# Reading a Binder's Contacts with a Bacteroidota Acyltransferase

A phenylalanine stands out from a helix near the start of our target, an acyltransferase from Bacteroidota, or possibly one domain of it. Leucines and positively charged side chains share its helix, and a loop lies nearby. Facing this site is a helical minibinder of 86 residues.

The target sequence: MSDWIQSKFRPKLLRLAGVKIGKSHIGQGVIFDSLYPEDIEIGNKTAITFRCVIITHFMEPLPNGERDYVRGKVKIGDYVFIGAHTLITKPVTIGDYSIVAAGSVVTKDIPPCEVWGGVPAKFIKKRELDMSCINN

The starting binder: SLDYDEINRLIDKAKERLKVKGPKKVPTLAAWLEEAIKVLEELLSELQERKAGVTDPEEIAMASSVIAQTKDVLKMYRDRLAFVRQ

Co-folded model of the target and the binder:
Amino acid sequence: MSDWIQSKFRPKLLRLAGVKIGKSHIGQGVIFDSLYPEDIEIGNKTAITFRCVIITHFMEPLPNGERDYVRGKVKIGDYVFIGAHTLITKPVTIGDYSIVAAGSVVTKDIPPCEVWGGVPAKFIKKRELDMSCINN
Amino acid sequence: SLDYDEINRLIDKAKERLKVKGPKKVPTLAAWLEEAIKVLEELLSELQERKAGVTDPEEIAMASSVIAQTKDVLKMYRDRLAFVRQ
């Protein structure tokens, strides 16, 4: 009851932080990159379910022992479902209508209309979508 | 009261203040982050003050959740400021 009401504020507060987000569901305990929230884009009608972690900055150790931080965008399209406890640690694009199975680690782009899962996430299957059944 | 609409109004007020103070209006990224932190600290303080005057359990729960989420956003800005100052 009160939890689903409170979930309506998550996208609004994330937009305040600089995350580019449409009308989408952000579950409880989802963590976004605190250094560069503007590198996160999330479309409409997408669900990022509870305890997902999204990181947009990446450390690359150099041969001399120094560290180089590389920024990259995480773009999640429209009508995407990201299963609970998913970790996104690379700059990736997740295409529209795709599903990421719970507990996955996403390290590569996911084309539209595909189901991916695992550690690291791999292609599982193409979605069979009847577009006449999809409502806004 | 501290219902859904009133919390939205408080958040919208903070959002407008951040737009007025946008990065183009200050000399450095650090200066902008400092202004943004002030705006968010004021929002947090107001939410905490308003929650203290509320007895409805649903309103208390909603305010507590928004306070927690506001602290998360504030931490994001504070971490970024610390990083920029390194």

Every structure and binding effect here is a computed estimate that only experiment could confirm. Each variant is built on the running best and compared with it, and every swap is in the binder.

## I11→A and F83→M

How would you characterise binding after I11→A and F83→M?

Result: Predicted binding is severely impaired, with no reliable pose.

In the starting design, I11 on helix 1 nestles among the target's F9, K12 and L13, while F83 on helix 3 rests against target L35. Alanine offers much less greasy surface, and methionine replaces a ring with a flexible chain. Either could be responsible.

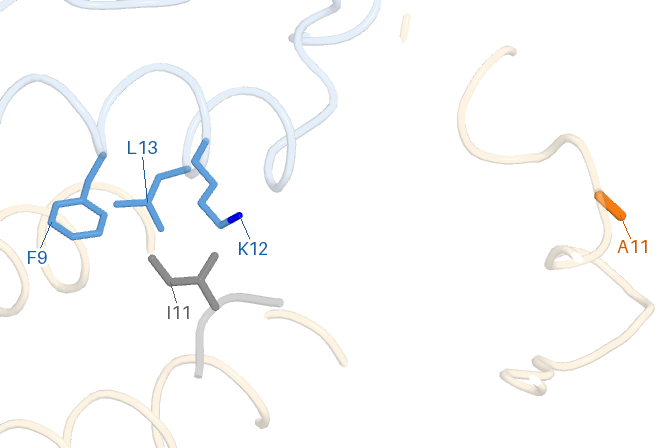
I11→A, overlaid on the earlier pose near target F9, K12 and L13, with the old side chain gray, the new one orange and the target's residues blue. Here and below, any dashes link polar atoms that lie close in one sampled model; a bond that most other predictions lack is treated as absent in the text.

## Y4→F and R80→L

Could Y4→F with R80→L give the binder a tighter hold?

Result: No, the predicted hold is far looser, and no convincing pose emerges.

Y4, early in helix 1, lies against target K8 and F9. R80 on helix 3 touches target L35, hydrogen-bonds to its backbone and forms a salt bridge with target E38. Leucine can make neither polar link, a plausible cost, though Y4 loses its hydroxyl at the same time.

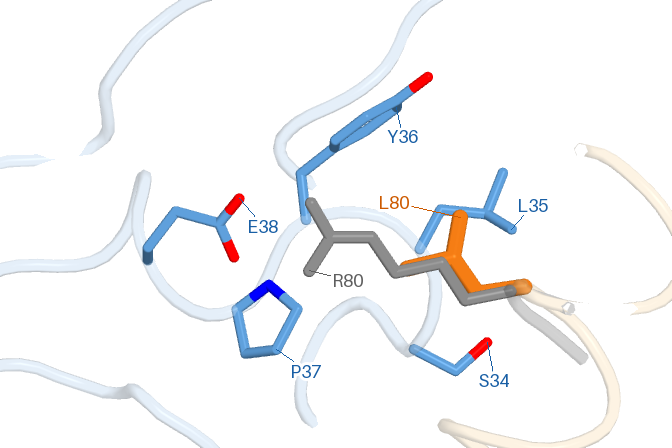
R80→L, overlaid on the earlier pose beside target L35 and E38.

## L18→V

Does L18→V leave affinity intact?

Result: No, predicted affinity drops sharply, and the binder cannot be placed with confidence.

L18 on helix 1 touches target L16. Valine is also hydrophobic, but it is shorter and less comfortable in a helix, so reach or the binder's fold may suffer.

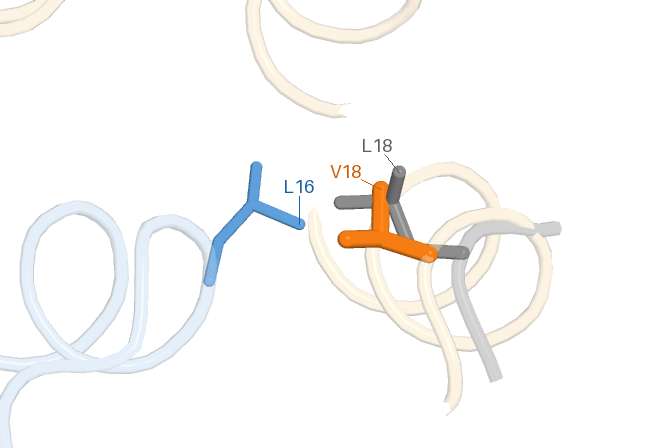
L18→V beside target L16.

## Y77→W and R80→Y

Which binds more strongly, the running best or the variant with Y77→W and R80→Y?

Result: The running best, by a wide predicted margin; the variant has no dependable pose.

Y77 on helix 3 hydrogen-bonds to the backbone of target L16 and covers target A17. Tryptophan changes both the bulk and the donor's position, while tyrosine at 80 removes the charge that pairs with target E38. We cannot separate these effects.

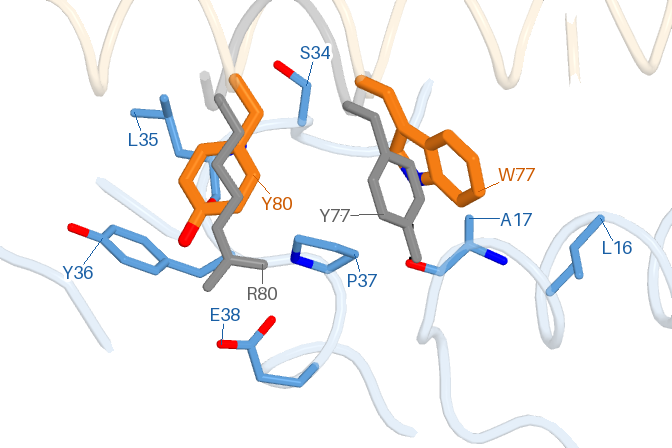
Y77→W and R80→Y near target L16, A17, L35 and E38.

## M62→L and R80→L

Does the variant with M62→L and R80→L outperform the running best?

Result: No, it is predicted to underperform badly, with its placement uncertain.

M62 on helix 3 lies over target I5 and F9, where branched leucine may fit differently. Both variants carrying R80→L fare poorly, which casts suspicion on that swap without isolating it.

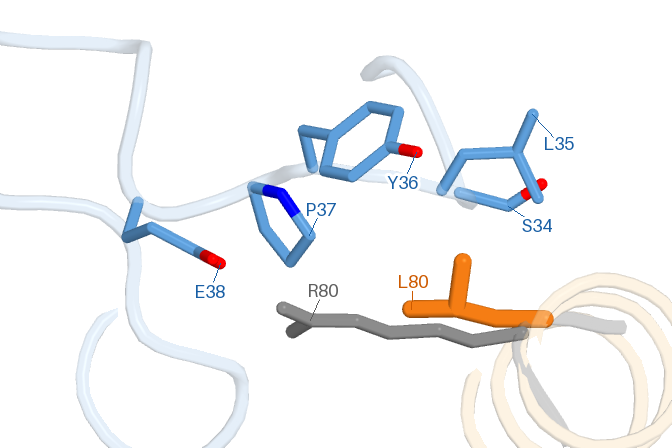
R80→L, overlaid on the earlier pose near target L35, Y36 and E38.

## L18→S

Does L18→S undermine what the running best does well?

Result: Yes, predicted binding weakens greatly, and no pose is trustworthy.

Small, polar serine is a poor partner for target L16. Since valine also does badly, leucine's size or its support for the helix probably matters.

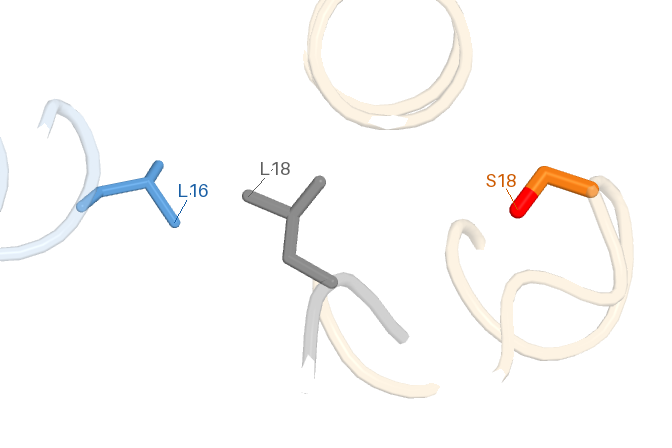
L18→S, overlaid on the earlier pose beside target L16.

## Q69→D

What does Q69→D do to binding?

Result: Predicted binding improves, and this variant becomes the running best.

Q69 on helix 3 hydrogen-bonds to the backbone of target R10 and touches target R10 and L13. Aspartate keeps only R10 as a partner, but now forms a salt bridge with it. That charge pairing probably outweighs the lost contacts, which include binder L18's with target L16.

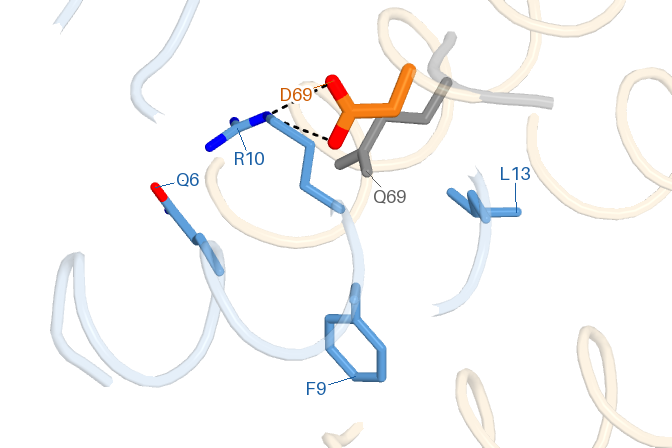
Q69→D among target Q6, F9, R10 and L13.

## N8→D

Could N8→D tighten the hold?

Result: Yes, the modelled hold is tighter, and the swap is carried forward.

N8 on helix 1 hydrogen-bonds to target K12. Aspartate has nearly the same shape and turns that link into a salt bridge. The target's positively charged helix seems to welcome a well-placed acid.

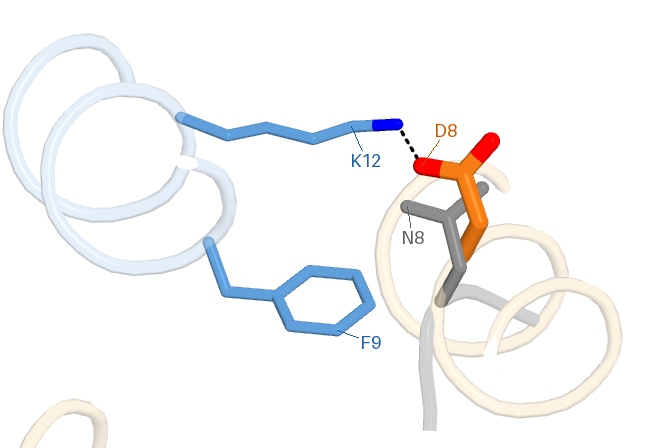
N8→D beside target F9 and K12.

## V66→P and M76→T

Does affinity survive V66→P and M76→T?

Result: No, computed affinity falls steeply.

Both sit on helix 3. V66 presses against target F9, whereas proline only grazes target L13. Threonine at 76 keeps methionine's contact with target P37 but trades A17 for S34. Binder M62 also loses target F9, and binder Y4 loses target K8. Proline may distort the helix, although threonine could share the blame.

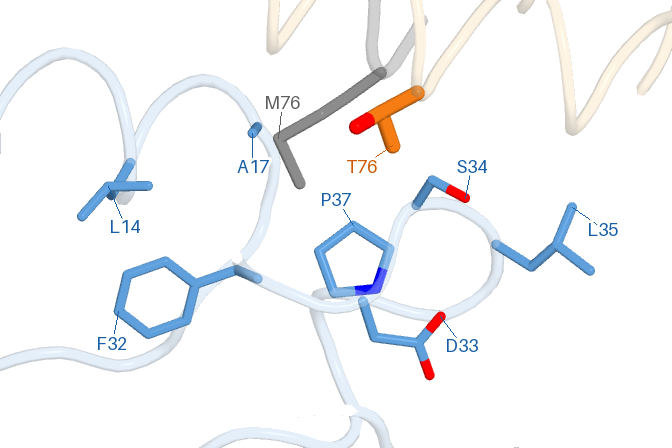
M76→T near target A17, S34 and P37.

## K25→A and F83→Y

How does the variant with K25→A and F83→Y rank against the running best?

Result: The variant appears stronger in the prediction, so both swaps stay.

Loop position 25 has no lasting target contact as either residue, and tyrosine at 83 leans on target L35 just as phenylalanine does. Binder Y4 lets go of target K8, and binder R80 loses its hydrogen bond to target L35. The contacts do not explain the gain.

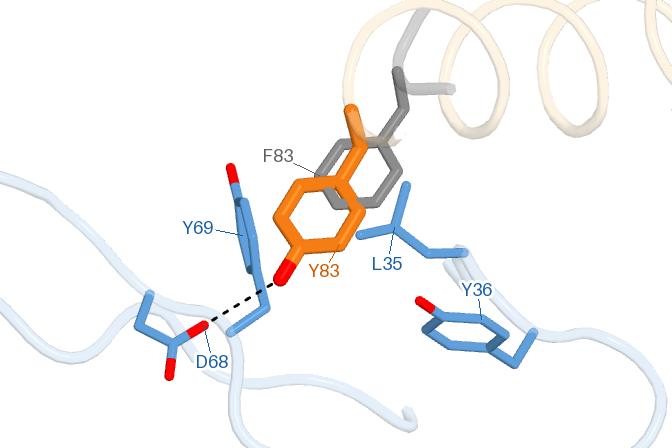
F83→Y near target L35, Y36 and Y69.

## K15→H and Y77→R

Do K15→H and Y77→R together outperform the running best?

Result: Yes, they are predicted to bind better, and both join the running best.

On helix 1, histidine keeps lysine's contact with target L16, adds one with target R15 and hydrogen-bonds to the backbone of target K12. Arginine at 77 hydrogen-bonds to the backbone of target A17 as well as L16. Binder R80 regains its bond to target L35, and on target L16, binder V73 gains a contact as L18 loses one. The added backbone bonds may help, but neither swap can claim the credit alone.

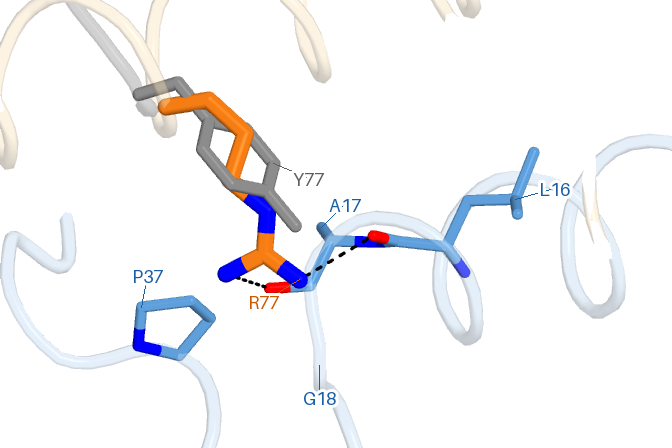
Y77→R beside target L16, A17 and G18.

## Y4→G

Does Y4→G undermine the running best?

Result: No, predicted binding keeps pace, though without a gain Y4 stays.

Y4 now rests on target W4, while glycine merely brushes target W4 and F9. Binder A14 also loses target L16. The ring's contact at this edge of the interface seems dispensable.

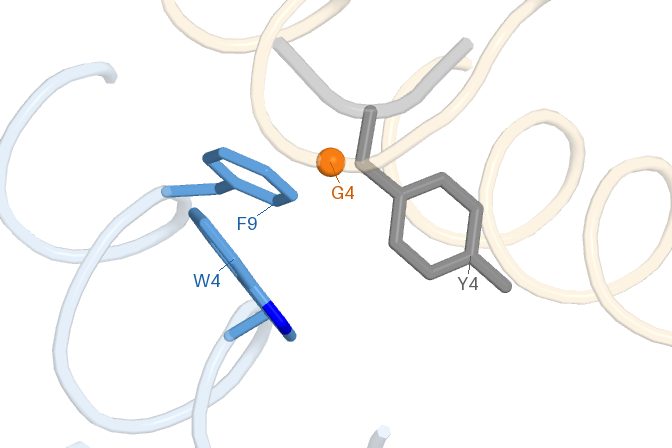
Y4→G near target W4 and F9.

## L43→M

How would you describe binding with L43→M?

Result: It is predicted to be greatly impaired.

L43 on helix 2 only skims target L13 and L16. Methionine meets target I5 and F9 instead, in a shifted pose. Binder Y4 and M62 lose target W4, and binder D8 loses its salt bridge with target K8. The new contacts apparently cannot repay that rearrangement.

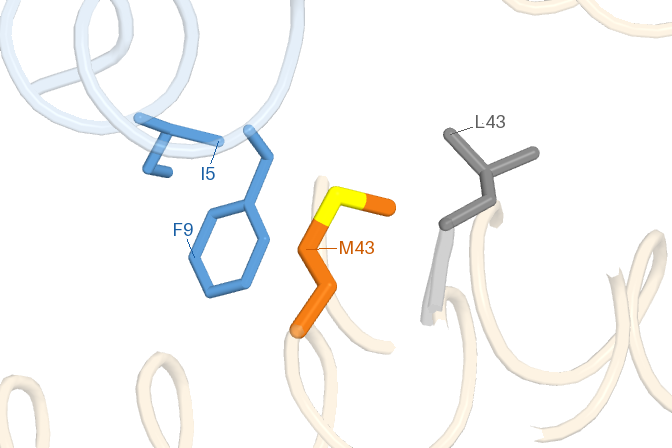
L43→M near target I5 and F9, with the old binder overlaid on the new pose.

## R80→W

Might R80→W give a tighter hold?

Result: No, the predicted hold is looser.

Tryptophan hydrogen-bonds to target D33 and touches target S34, L35 and H57, while binder L29 and W32 pick up contacts. However, arginine's links to target E38 and the L35 backbone vanish, binder V73 leaves target L13 and L16, and binder M62 leaves target W4. This lone swap suggests that arginine's polar links are worth more than bulk, even with the like-charged target R71 nearby.

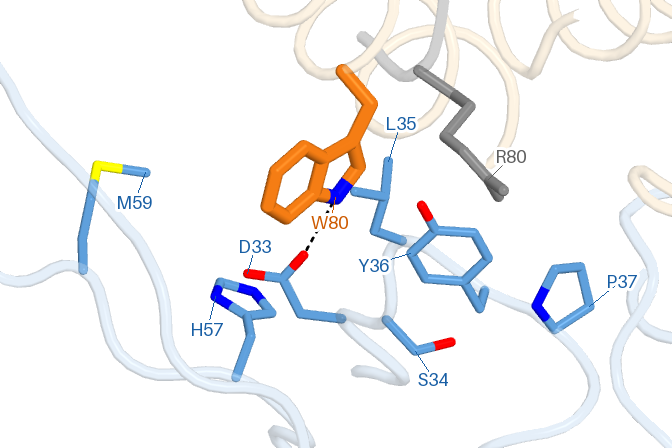
R80→W among target D33, S34, L35 and H57.

## I7→R and M76→Q

Is affinity preserved with I7→R and M76→Q?

Result: No, expected affinity plunges, and no credible pose is found.

I7 on helix 1 sits against target F9, and M76 against target A17. Both swaps put polar groups on greasy contacts, and arginine brings positive charge toward an already positive helix. Either could do the damage.

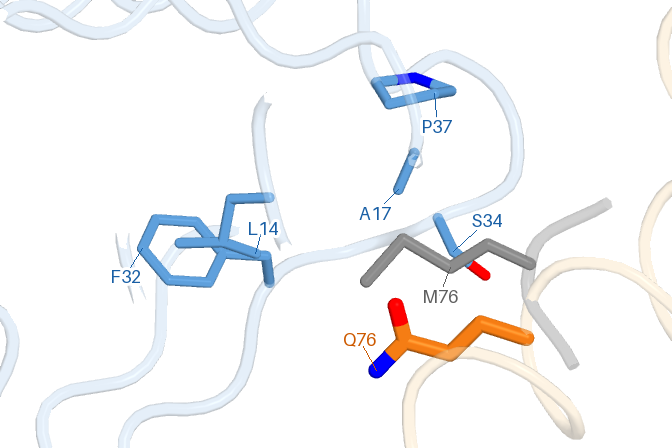
M76→Q near target L14, A17 and P37.

## H15→Y

Which binds more strongly, H15→Y or the running best?

Result: The running best is predicted to be much stronger.

Histidine's bond to the backbone of target K12 and its contacts with target R15 and L16 disappear, and tyrosine finds no stable partner. The pose moves, separating binder D8 from target K8 and F9, and binder Y4 from target W4. The larger ring may not fit.

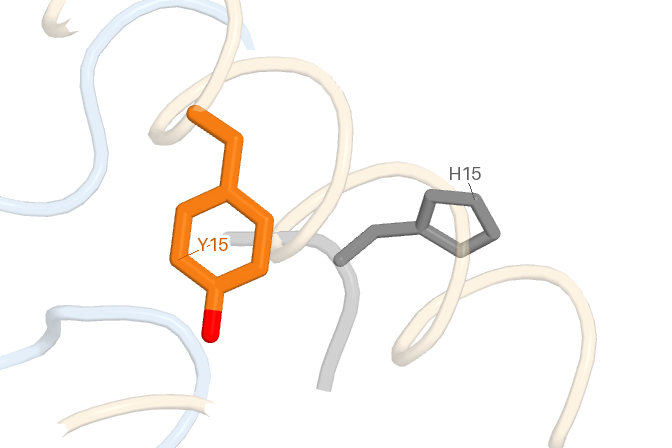
The H15→Y swap, with the old binder overlaid on the new pose.

## H15→V

Does H15→V outperform the running best?

Result: No, it falls far short in predicted binding.

Valine still touches target L16, but loses target R15, and its side chain cannot hydrogen-bond to target K12. Together with tyrosine's outcome, this suggests that histidine offers a useful combination of size and polarity.

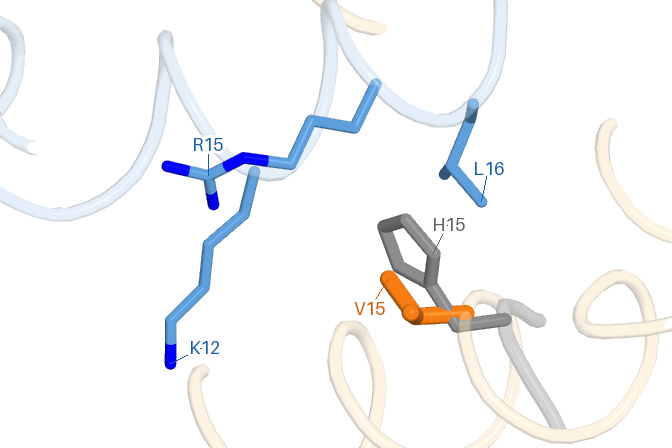
H15→V beside target K12, R15 and L16.

## What this target wants from a binder

The overall best carries N8→D, K15→H, K25→A, Q69→D, Y77→R and F83→Y. It is predicted to bind far better than the starting design, with a confidently modelled interface.

Its sequence: SLDYDEIDRLIDKAHERLKVKGPKAVPTLAAWLEEAIKVLEELLSELQERKAGVTDPEEIAMASSVIADTKDVLKMRRDRLAYVRQ

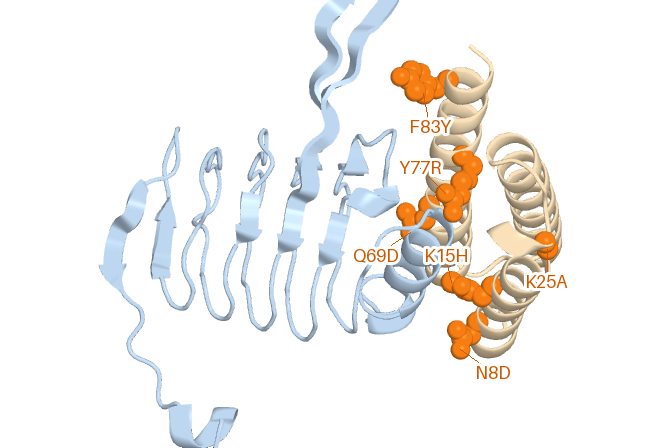
The final complex, with the target pale blue, the binder pale orange and side chains that differ from the start as orange spheres.

The predictions favor hydrophobic side chains along the target's F9, L13, L16 and A17, supplied by binder I7, I11, L40, M62, V66, V73 and M76. Support for these comes from contacts and, for some, from paired swaps, so their individual importance is uncertain. Acids earn their place more clearly: binder D69 pairs with target R10, and binder D8 with target K8 and K12.

The predictions also favor hydrogen bonds to the target's backbone from binder H15, R77 and R80, with R80 also reaching target E38. Binder position 83 suits an aromatic ring against target L35, while the ring at position 4 appears optional.

They argue against shrinking binder L18 or putting methionine at 43, although neither leucine is a steady contact in the final interface. They likewise disfavor tyrosine or valine at 15 and uncharged replacements for R80. More tentatively, they warn against proline within helix 3 and polar groups on the greasy face.